The target is a cyclophilin-like domain-containing protein from Thermotogota, possibly one domain of a longer chain: MEKQGYKVKITIGGRMLIAYLEDNATSRTFKKMLPLTLPMLNLYGRELAYRFPDPLPTECLRSDEYSVGDIVYWPPRHSFVILYKQTGEKFTRQHVGHVIEGDLAFLEEAGNVVNVKFELLDP
The starting design is a nanobody, numbered here sequentially along its chain: EVQLVESGGGLVQAGGSLRLFCAASGFTLSDYITAWLRQAPGKRREWVALIAPDGNTNYADSVKDRFTISRDNAKNTVSLQMNSLKPEDTAIYFCARLDGYLDWLWGQGTQVTVSS

Predicted starting complex, target first:
């Protein structure tokens, strides 16, 4: 059996979300960092982004239209991104996962920096 | 022209305290997110603390309640007060600025070594 993805609990200001992260080089590196709290920038009315000081590995880049709830990695600025609103932007990115439970719409009214806690769910 | 310069690193005994300073030139610190990060031997750089333009602060779980970030707007400096230091806090500490789409602006770093 090949490697499989994993779930993370995402906690933002007392709200809880569940995401599924697929198995790839980026998500495996991220998994080793958990539990992790990141100060994510709230940008462009569409995304939370944390810019890692050092790059994460990537495996397969895509440039198609993203879906709301996607978790992606944007290599040029080492950005780990949660997309919470569709604005029509397309960019070359590594898909990491997707939010499968919880509502993201509240992030439209959140502040400029959002404290986001990631915890591995399930062994 | 634009730079960050860290100071205040050194050797300290476990349980001790140390205060790091970061001086900015060529820009106003309070217009940006300013952060402290650290890199221990063989590890990735990790976020430690940040202060936003509005004064809000955030801390990594590993340093919460032991470290305090503050900004002095008149001196255009940010500091990191580090209390109850542990050997695991041994690292090069970097001051950094972040704004929007730009990469981190880094200082050269200051070494902190905590001996047991």
């Amino acid at each position: 059996m090949e490697k499989q993805g994993y779930k993370v609990k995402i906690t933002i200001g007392g709200r809880m979300l569940i995401a599924y992260l697929e198995d790839n080089a980026t998500s495996r590196t991220f998994k080793k960092m958990l539990p992790l709290t990141l100060p994510m920038l709230n940008l462009y009315g569409r995304e939370l982004a944390y810019r890692f000081p050092d790059p994460l590995p990537t495996e397969c880049l895509r440039s198609d239209e993203y879906s709301v709830g996607d978790i992606v990695y944007w290599p040029p600025r080492h950005s780990f991104v949660i997309l919470y609103k569709q604005t029509g932007e397309k960019f070359t990115r590594q898909h990491v996962g997707h939010v499968i439970e919880g509502d993201l719409a509240f992030l439209e009214e959140a502040g400029n920096v959002v404290n986001v806690k990631f915890e591995l769910l399930d062994p | 022209e634009v730079q960050l310069v860290e100071s205040g690193g050194g050797l300290v005994q476990a349980g001790g305290s140390l205060r790091l300073f970061c001086a900015a030139s060529g820009f106003t610190l309070s217009d940006y997110i300013t952060a402290w990060l650290r890199q221990a031997p063989g590890k990735r750089r990790e976020w430690v603390a940040l202060i936003a333009p509005d004064g809000n602060t955030n801390y990594a779980d590993s340093v919460k309640d032991r470290f305090t970030i503050s900004r002095d707007n008149a001196k255009n400096t940010v500091s990191l007060q580090m209390n109850s230091l542990k050997p695991e806090d041994t690292a090069i500490y970097f001051c950094a600025r972040l704004d929007g789409y730009l990469d981190w602006l880094w200082g050269q770093g200051t070494q902190v070594t905590v001996s047991s």
Everything I say about structure and binding is inferred by computation; none of it is observed in an experiment.

Let's begin in CDR3 of the binder, with a design that makes one substitution, Leu98Asp. The modelled interaction gets weaker, so the starting design remains the running best. Contacts can't tell us why, because the model places neither the leucine nor the aspartate with any confidence. What we can say is that a greasy side chain has become a negatively charged one, and the change may cost some hydrophobic character that is useful here.

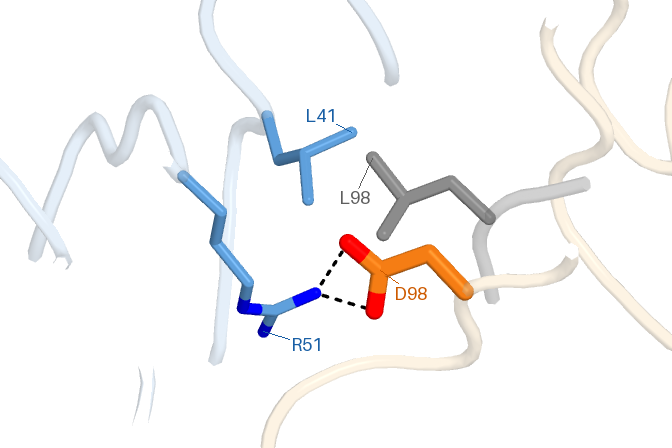
Close-up of Leu98Asp, with the old side chain in gray, the new one in orange and the target's Leu41 and Arg51 in blue. In every panel, a dashed line is a polar contact in that particular model; the description keeps to bonds found in a majority of the models.

We stay at the same position for the next design, which carries Leu98Tyr. This one is favored by the calculation, and it becomes the running best. Where the leucine had no dependable placement, the tyrosine has one: its side chain hydrogen-bonds to the backbone of the target's Pro39 and Arg51, and it packs against Leu41, Tyr50 and Arg51. Tyrosine probably suits this spot because it is both aromatic and polar, so it can pack and hydrogen-bond at once.

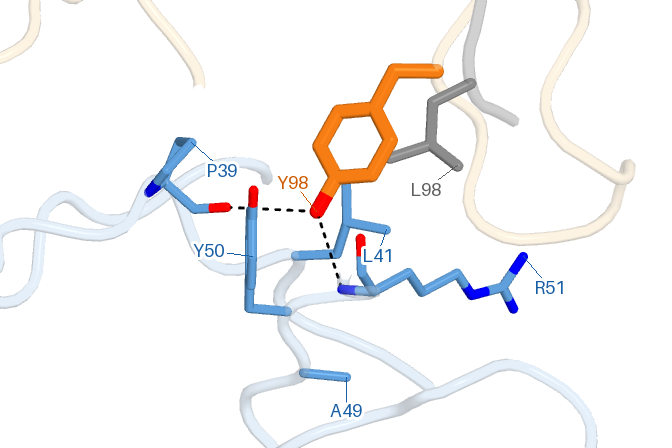
Close-up of Leu98Tyr beside the target's Pro39, Leu41, Ala49, Tyr50 and Arg51.

Now we move to CDR2, keeping Tyr98, and look at Asn58Leu. The modelled interface improves by a large margin, and Leu58 joins the running best. The asparagine packs only on the target's Asn115. The leucine keeps that contact and adds Pro39, Val113 and Val114, a largely nonpolar set of neighbors, so a greasy side chain plausibly fits better than a polar one. There are shifts elsewhere too. The binder's Trp104 now packs on Pro53, while Tyr98 loses its hydrogen bond to the backbone of Arg51, and the backbone of Leu102 loses one to the same residue.

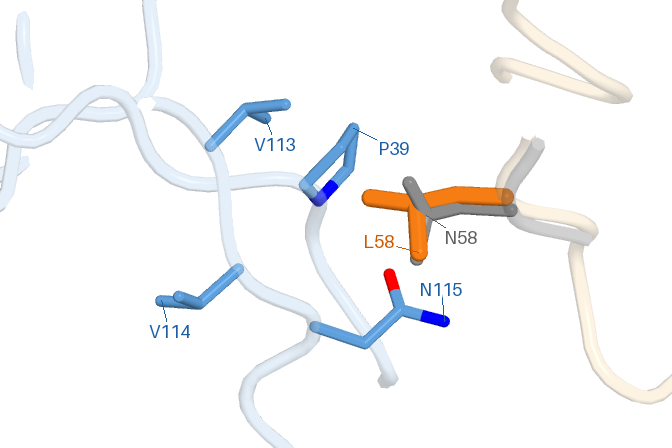
Close-up of Asn58Leu with the target's Pro39, Val113, Val114 and Asn115.

Back in CDR3, the next design has the substitution Asp103Met. It is predicted to be very harmful, and the running best stands. Before the change, Asp103 forms a salt bridge with the target's Arg77. The methionine still packs on Arg77 and also reaches His78, so contact as such is not what goes missing. The likely loss is charge: methionine has none to offer a positively charged arginine.

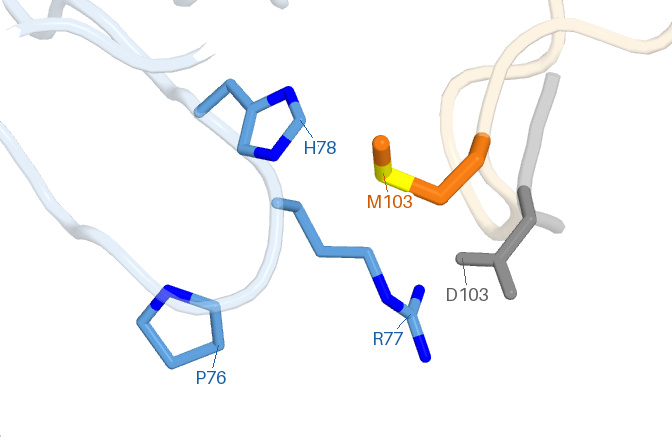
Close-up of Asp103Met near the target's Pro76, Arg77 and His78.

What about a long, positively charged side chain at position 98? That is Tyr98Lys, and the calculation disfavors it strongly; the running best is unchanged. The tyrosine being replaced hydrogen-bonds to the backbone of Pro39 and packs on Leu41, Tyr50 and Arg51. The lysine finds no dependable placement at all. Lysine has no aromatic ring, and its positive charge would sit in a neighborhood that already includes the target's Arg51, which may be part of the problem.

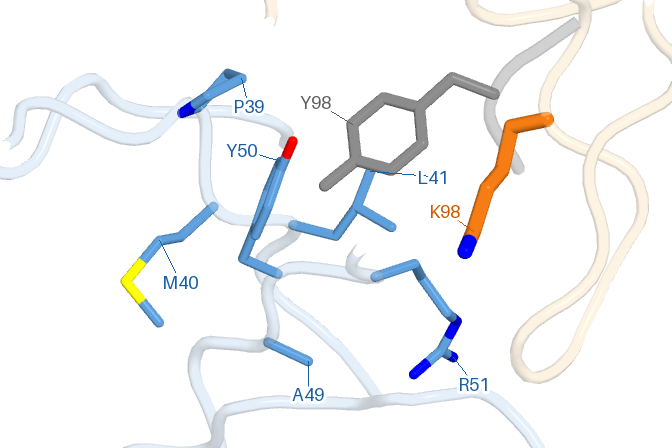
Close-up of Tyr98Lys, laid onto the earlier design's pose, with the target's Pro39, Met40, Leu41, Ala49, Tyr50 and Arg51.

A little further along CDR3 we come to Trp104Asp. This substitution is predicted to diminish binding severely, and we keep the running best as it is. The side chain of Trp104 hydrogen-bonds to the backbone of the target's Arg51 and packs on Pro53. With aspartate, neither contact is modelled with confidence. A small, charged side chain cannot replace the broad aromatic surface of tryptophan, and that is probably what hurts.

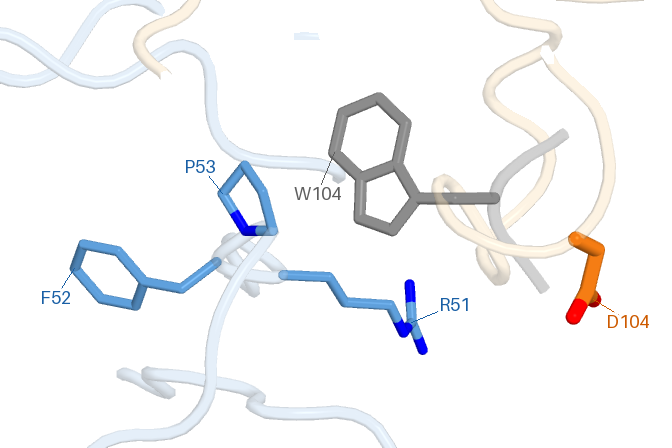
Close-up of Trp104Asp with the target's Arg51, Phe52 and Pro53.

The next design makes three substitutions together: Leu58Ser in CDR2, and Leu102Glu and Asp103Glu in CDR3. The modelled interface deteriorates sharply, so none of them is carried forward. In the running best, Leu58 packs on Pro39, Val113, Val114 and Asn115, Leu102 makes only slight contact with Arg77, and Asp103 holds its salt bridge to that same arginine. None of the three replacements is placed with confidence. Swapping leucine for small, polar serine may well cost hydrophobic packing, but we cannot divide the blame. Notice that Asp103Glu keeps the negative charge, and its own effect stays unknown.

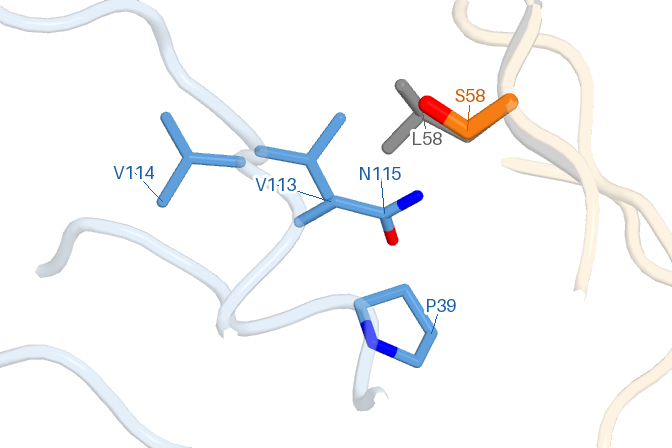
Close-up of Leu58Ser, laid onto the earlier design's pose, with the target's Pro39, Val113, Val114 and Asn115.

Another triple follows: Leu58Val in CDR2, with Tyr98Asp and Gly100Leu in CDR3. The modelled interaction gets much weaker, and the running best stays put. The contacts at stake are the packing of Leu58, the hydrogen bonding and packing of Tyr98, and a hydrogen bond from the backbone of Gly100 to the target's Arg51. All three new residues lack a confident placement. Trading an aromatic residue for a charged one at 98 is a plausible contributor, but this design cannot show which change matters most.

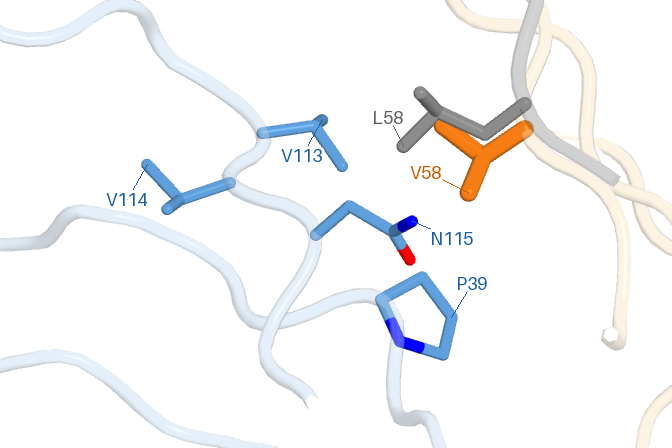
Close-up of Leu58Val with the target's Pro39, Val113, Val114 and Asn115.

Here is a set of gentler-looking swaps: Leu58Met and Tyr59Val in CDR2, plus Trp104Tyr in CDR3. Together they are predicted to be very harmful, and the running best does not change. Met58 still packs on Val113 and Val114 but loses Pro39 and Asn115. Val59 has no steady contact, where the backbone of Tyr59 hydrogen-bonds to Asn115. Tyr104 keeps the side-chain hydrogen bond to the backbone of Arg51 and packs on that residue instead of Pro53. Elsewhere, the backbone of Leu102 gains a hydrogen bond to Arg51, Ile33 no longer packs on Val113, and Tyr98 no longer packs on Tyr50 or Arg51. The overall loss of packing may explain the result, though not which substitution starts it.

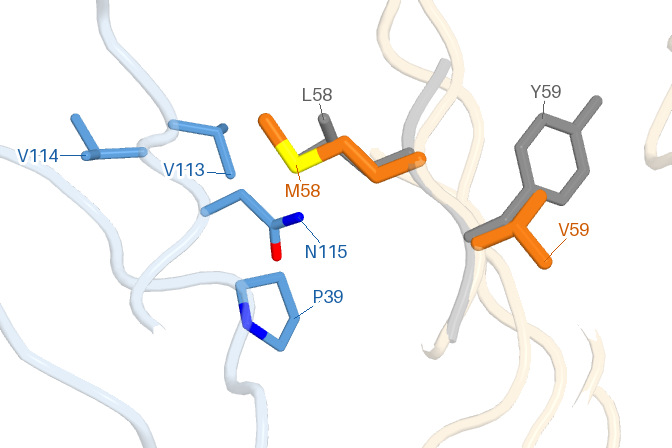
Close-up of Leu58Met and Tyr59Val with the target's Pro39, Val113, Val114 and Asn115.

We turn to CDR1 for a single substitution, Ile33Arg. It is strongly disfavored by the calculation, and Ile33 remains in the running best. The isoleucine packs on the target's Val113, one nonpolar side chain against another. The arginine has no confident placement. A large, positively charged group is probably a poor match for that nonpolar neighbor.

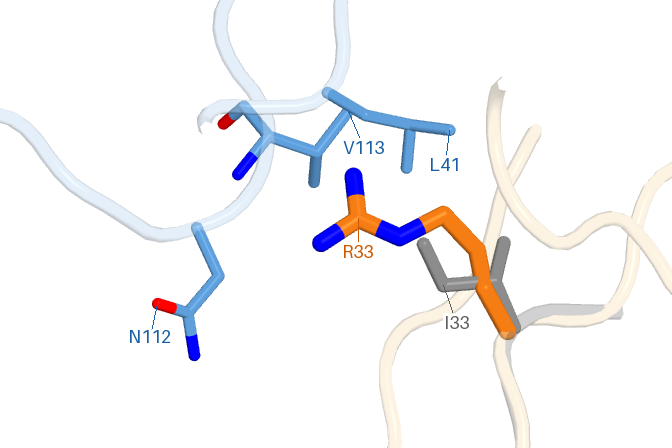
Close-up of Ile33Arg, laid onto the earlier design's pose, with the target's Leu41, Asn112 and Val113.

The same position appears again in a design that combines Ile33Asn in CDR1, Leu58Met in CDR2 and Tyr101Phe in CDR3. As a set, they are predicted to boost binding, and all three enter the running best. The contacts do not explain why. Asn33 only grazes Leu41 and Val113, Met58 packs on Val113, Val114 and Asn115 but not Pro39, and Trp47 in the framework loses its side-chain hydrogen bond to the backbone of Thr37. Phe101 keeps what Tyr101 has: packing on Tyr44 and a backbone hydrogen bond to Arg77. So the tyrosine's hydroxyl may simply be dispensable, but no single substitution can claim the gain.

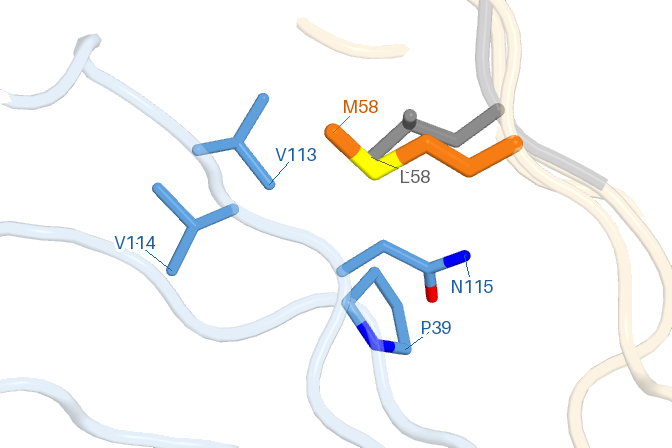
Close-up of Leu58Met with the target's Pro39, Val113, Val114 and Asn115.

In this new background, Tyr98 hydrogen-bonds to the backbone of both Pro39 and Arg51, and packs on Pro39, Leu41, Tyr50 and Arg51. The next design changes it: Tyr98Gln. The modelled interface deteriorates badly, and the running best keeps its tyrosine. Glutamine retains only the packing on Leu41. Elsewhere, the backbone of Arg45 gains a hydrogen bond to the target's Asp54, while Asp61 loses its salt bridge with Lys117. Glutamine is polar and uncharged but not aromatic, which suggests that polarity alone is not enough here.

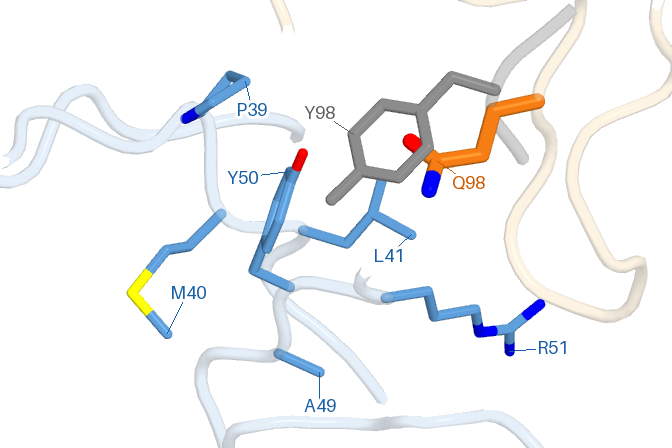
Close-up of Tyr98Gln with the target's Pro39, Met40, Leu41, Ala49, Tyr50 and Arg51.

Next comes Gly100Leu on its own, in CDR3. The substitution is predicted to be harmful, though less drastically so than Tyr98Gln, and the glycine stays. The backbone of Gly100 hydrogen-bonds to the target's Arg51 and Arg77. With leucine, those bonds disappear and the new side chain packs on Leu41 and Leu43 instead. The added hydrophobic contact apparently does not make up for the lost hydrogen bonds.

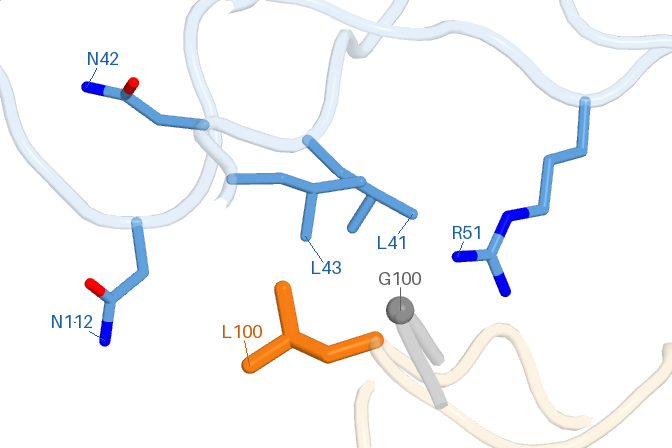
Close-up of Gly100Leu with the target's Leu41, Asn42, Leu43, Arg51 and Asn112.

Now a design that brings back three earlier residues: Asn33Ile, Tyr98Leu and Phe101Tyr. Predicted binding drops heavily, and the running best holds. Ile33 grazes the same Leu41 and Val113 as Asn33 does. Leu98 has no steady contact, and Tyr101 still packs on Tyr44 but loses the backbone hydrogen bond to Arg77. Among the framework and neighboring residues, Trp47 regains its hydrogen bond to the backbone of Thr37 and Trp104 packs on Arg51, but Leu50 no longer packs on Val113 and Asp61 loses its salt bridge with Lys117. Losing the polar, aromatic side chain at 98 is a likely contributor, though not an isolated one.

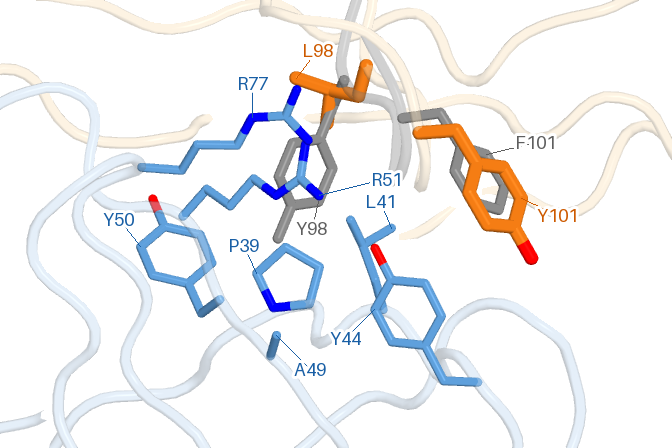
Close-up of Tyr98Leu and Phe101Tyr with the target's Pro39, Leu41, Tyr44, Ala49, Tyr50, Arg51 and Arg77.

Consider next Tyr59Asn in CDR2 together with Tyr98Ala and Phe101Asn in CDR3. The calculation disfavors this combination by a wide margin, so nothing is carried forward. Tyr59 makes only light contact with Thr37 and Asn115, whereas Tyr98 has its full set of contacts and Phe101 has Tyr44 and Arg77. None of the replacements is confidently placed. Three aromatic side chains go at once, which probably strips away packing, but their shares cannot be separated.

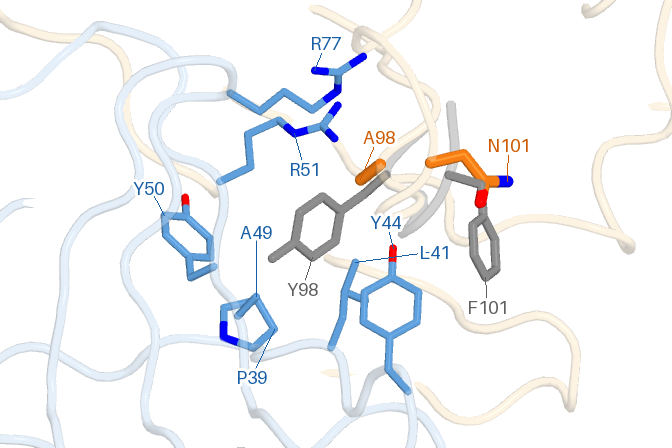
Close-up of Tyr98Ala and Phe101Asn with the target's Pro39, Leu41, Tyr44, Ala49, Tyr50, Arg51 and Arg77.

And now Tyr98Asp, alone this time. The modelled interaction gets far weaker, and the running best is retained. The tyrosine's hydrogen bonds to the backbone of Pro39 and Arg51, and its packing on Pro39, Leu41, Tyr50 and Arg51, give way to an aspartate with no confident placement. A negative charge near Arg51 evidently does not rescue the design; the missing aromatic ring is the likelier issue.

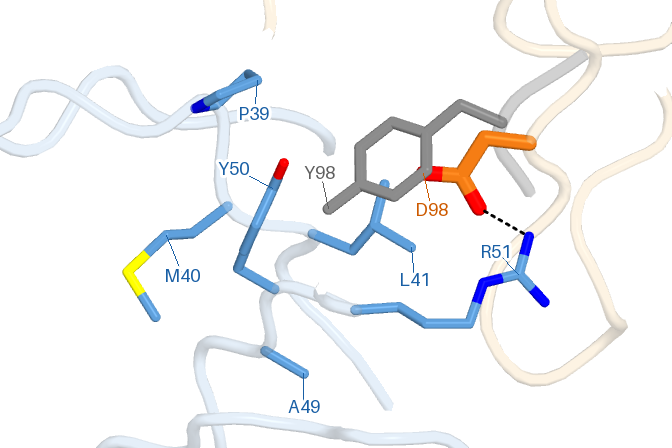
Close-up of Tyr98Asp with the target's Pro39, Met40, Leu41, Ala49, Tyr50 and Arg51.

That leaves the running best as the overall best. It differs from the starting design by Ile33Asn, Asn58Met, Leu98Tyr and Tyr101Phe, and it is predicted to bind far better, with a confidently modelled interface: EVQLVESGGGLVQAGGSLRLFCAASGFTLSDYNTAWLRQAPGKRREWVALIAPDGNTMYADSVKDRFTISRDNAKNTVSLQMNSLKPEDTAIYFCARYDGFLDWLWGQGTQVTVSS

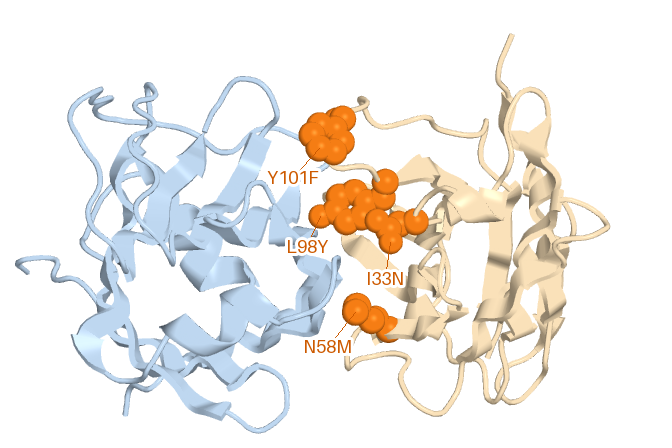
The whole final complex, with the target in pale blue, the binder in pale orange and the side chains that differ from the start as orange spheres.

So what does this target want from a binder? The predictions favor, above all, a tyrosine at 98, where it can pack around Leu41 and Tyr50 and hydrogen-bond to the target's backbone. Leucine, lysine, glutamine and aspartate all fare worse there as single substitutions.

At 58, they favor a nonpolar side chain facing Val113 and Val114. Leucine clearly beats asparagine; methionine is in the best design, but only as part of a set. At 103, a negative charge opposite Arg77 is favored over methionine, with glutamate unresolved. At 104, keep the tryptophan and avoid aspartate; tyrosine is tested only in company. At 100, glycine is preferred to leucine, probably for its backbone hydrogen bonds.

Some positions stay open. Arginine at 33 is disfavored, but the choice between isoleucine and asparagine is never isolated, and neither is tyrosine against phenylalanine at 101. The framework also contributes in the model, with Arg45 pairing with Asp54 and Asp61 with Lys117. No design changes those residues, so leaving them alone is the cautious choice.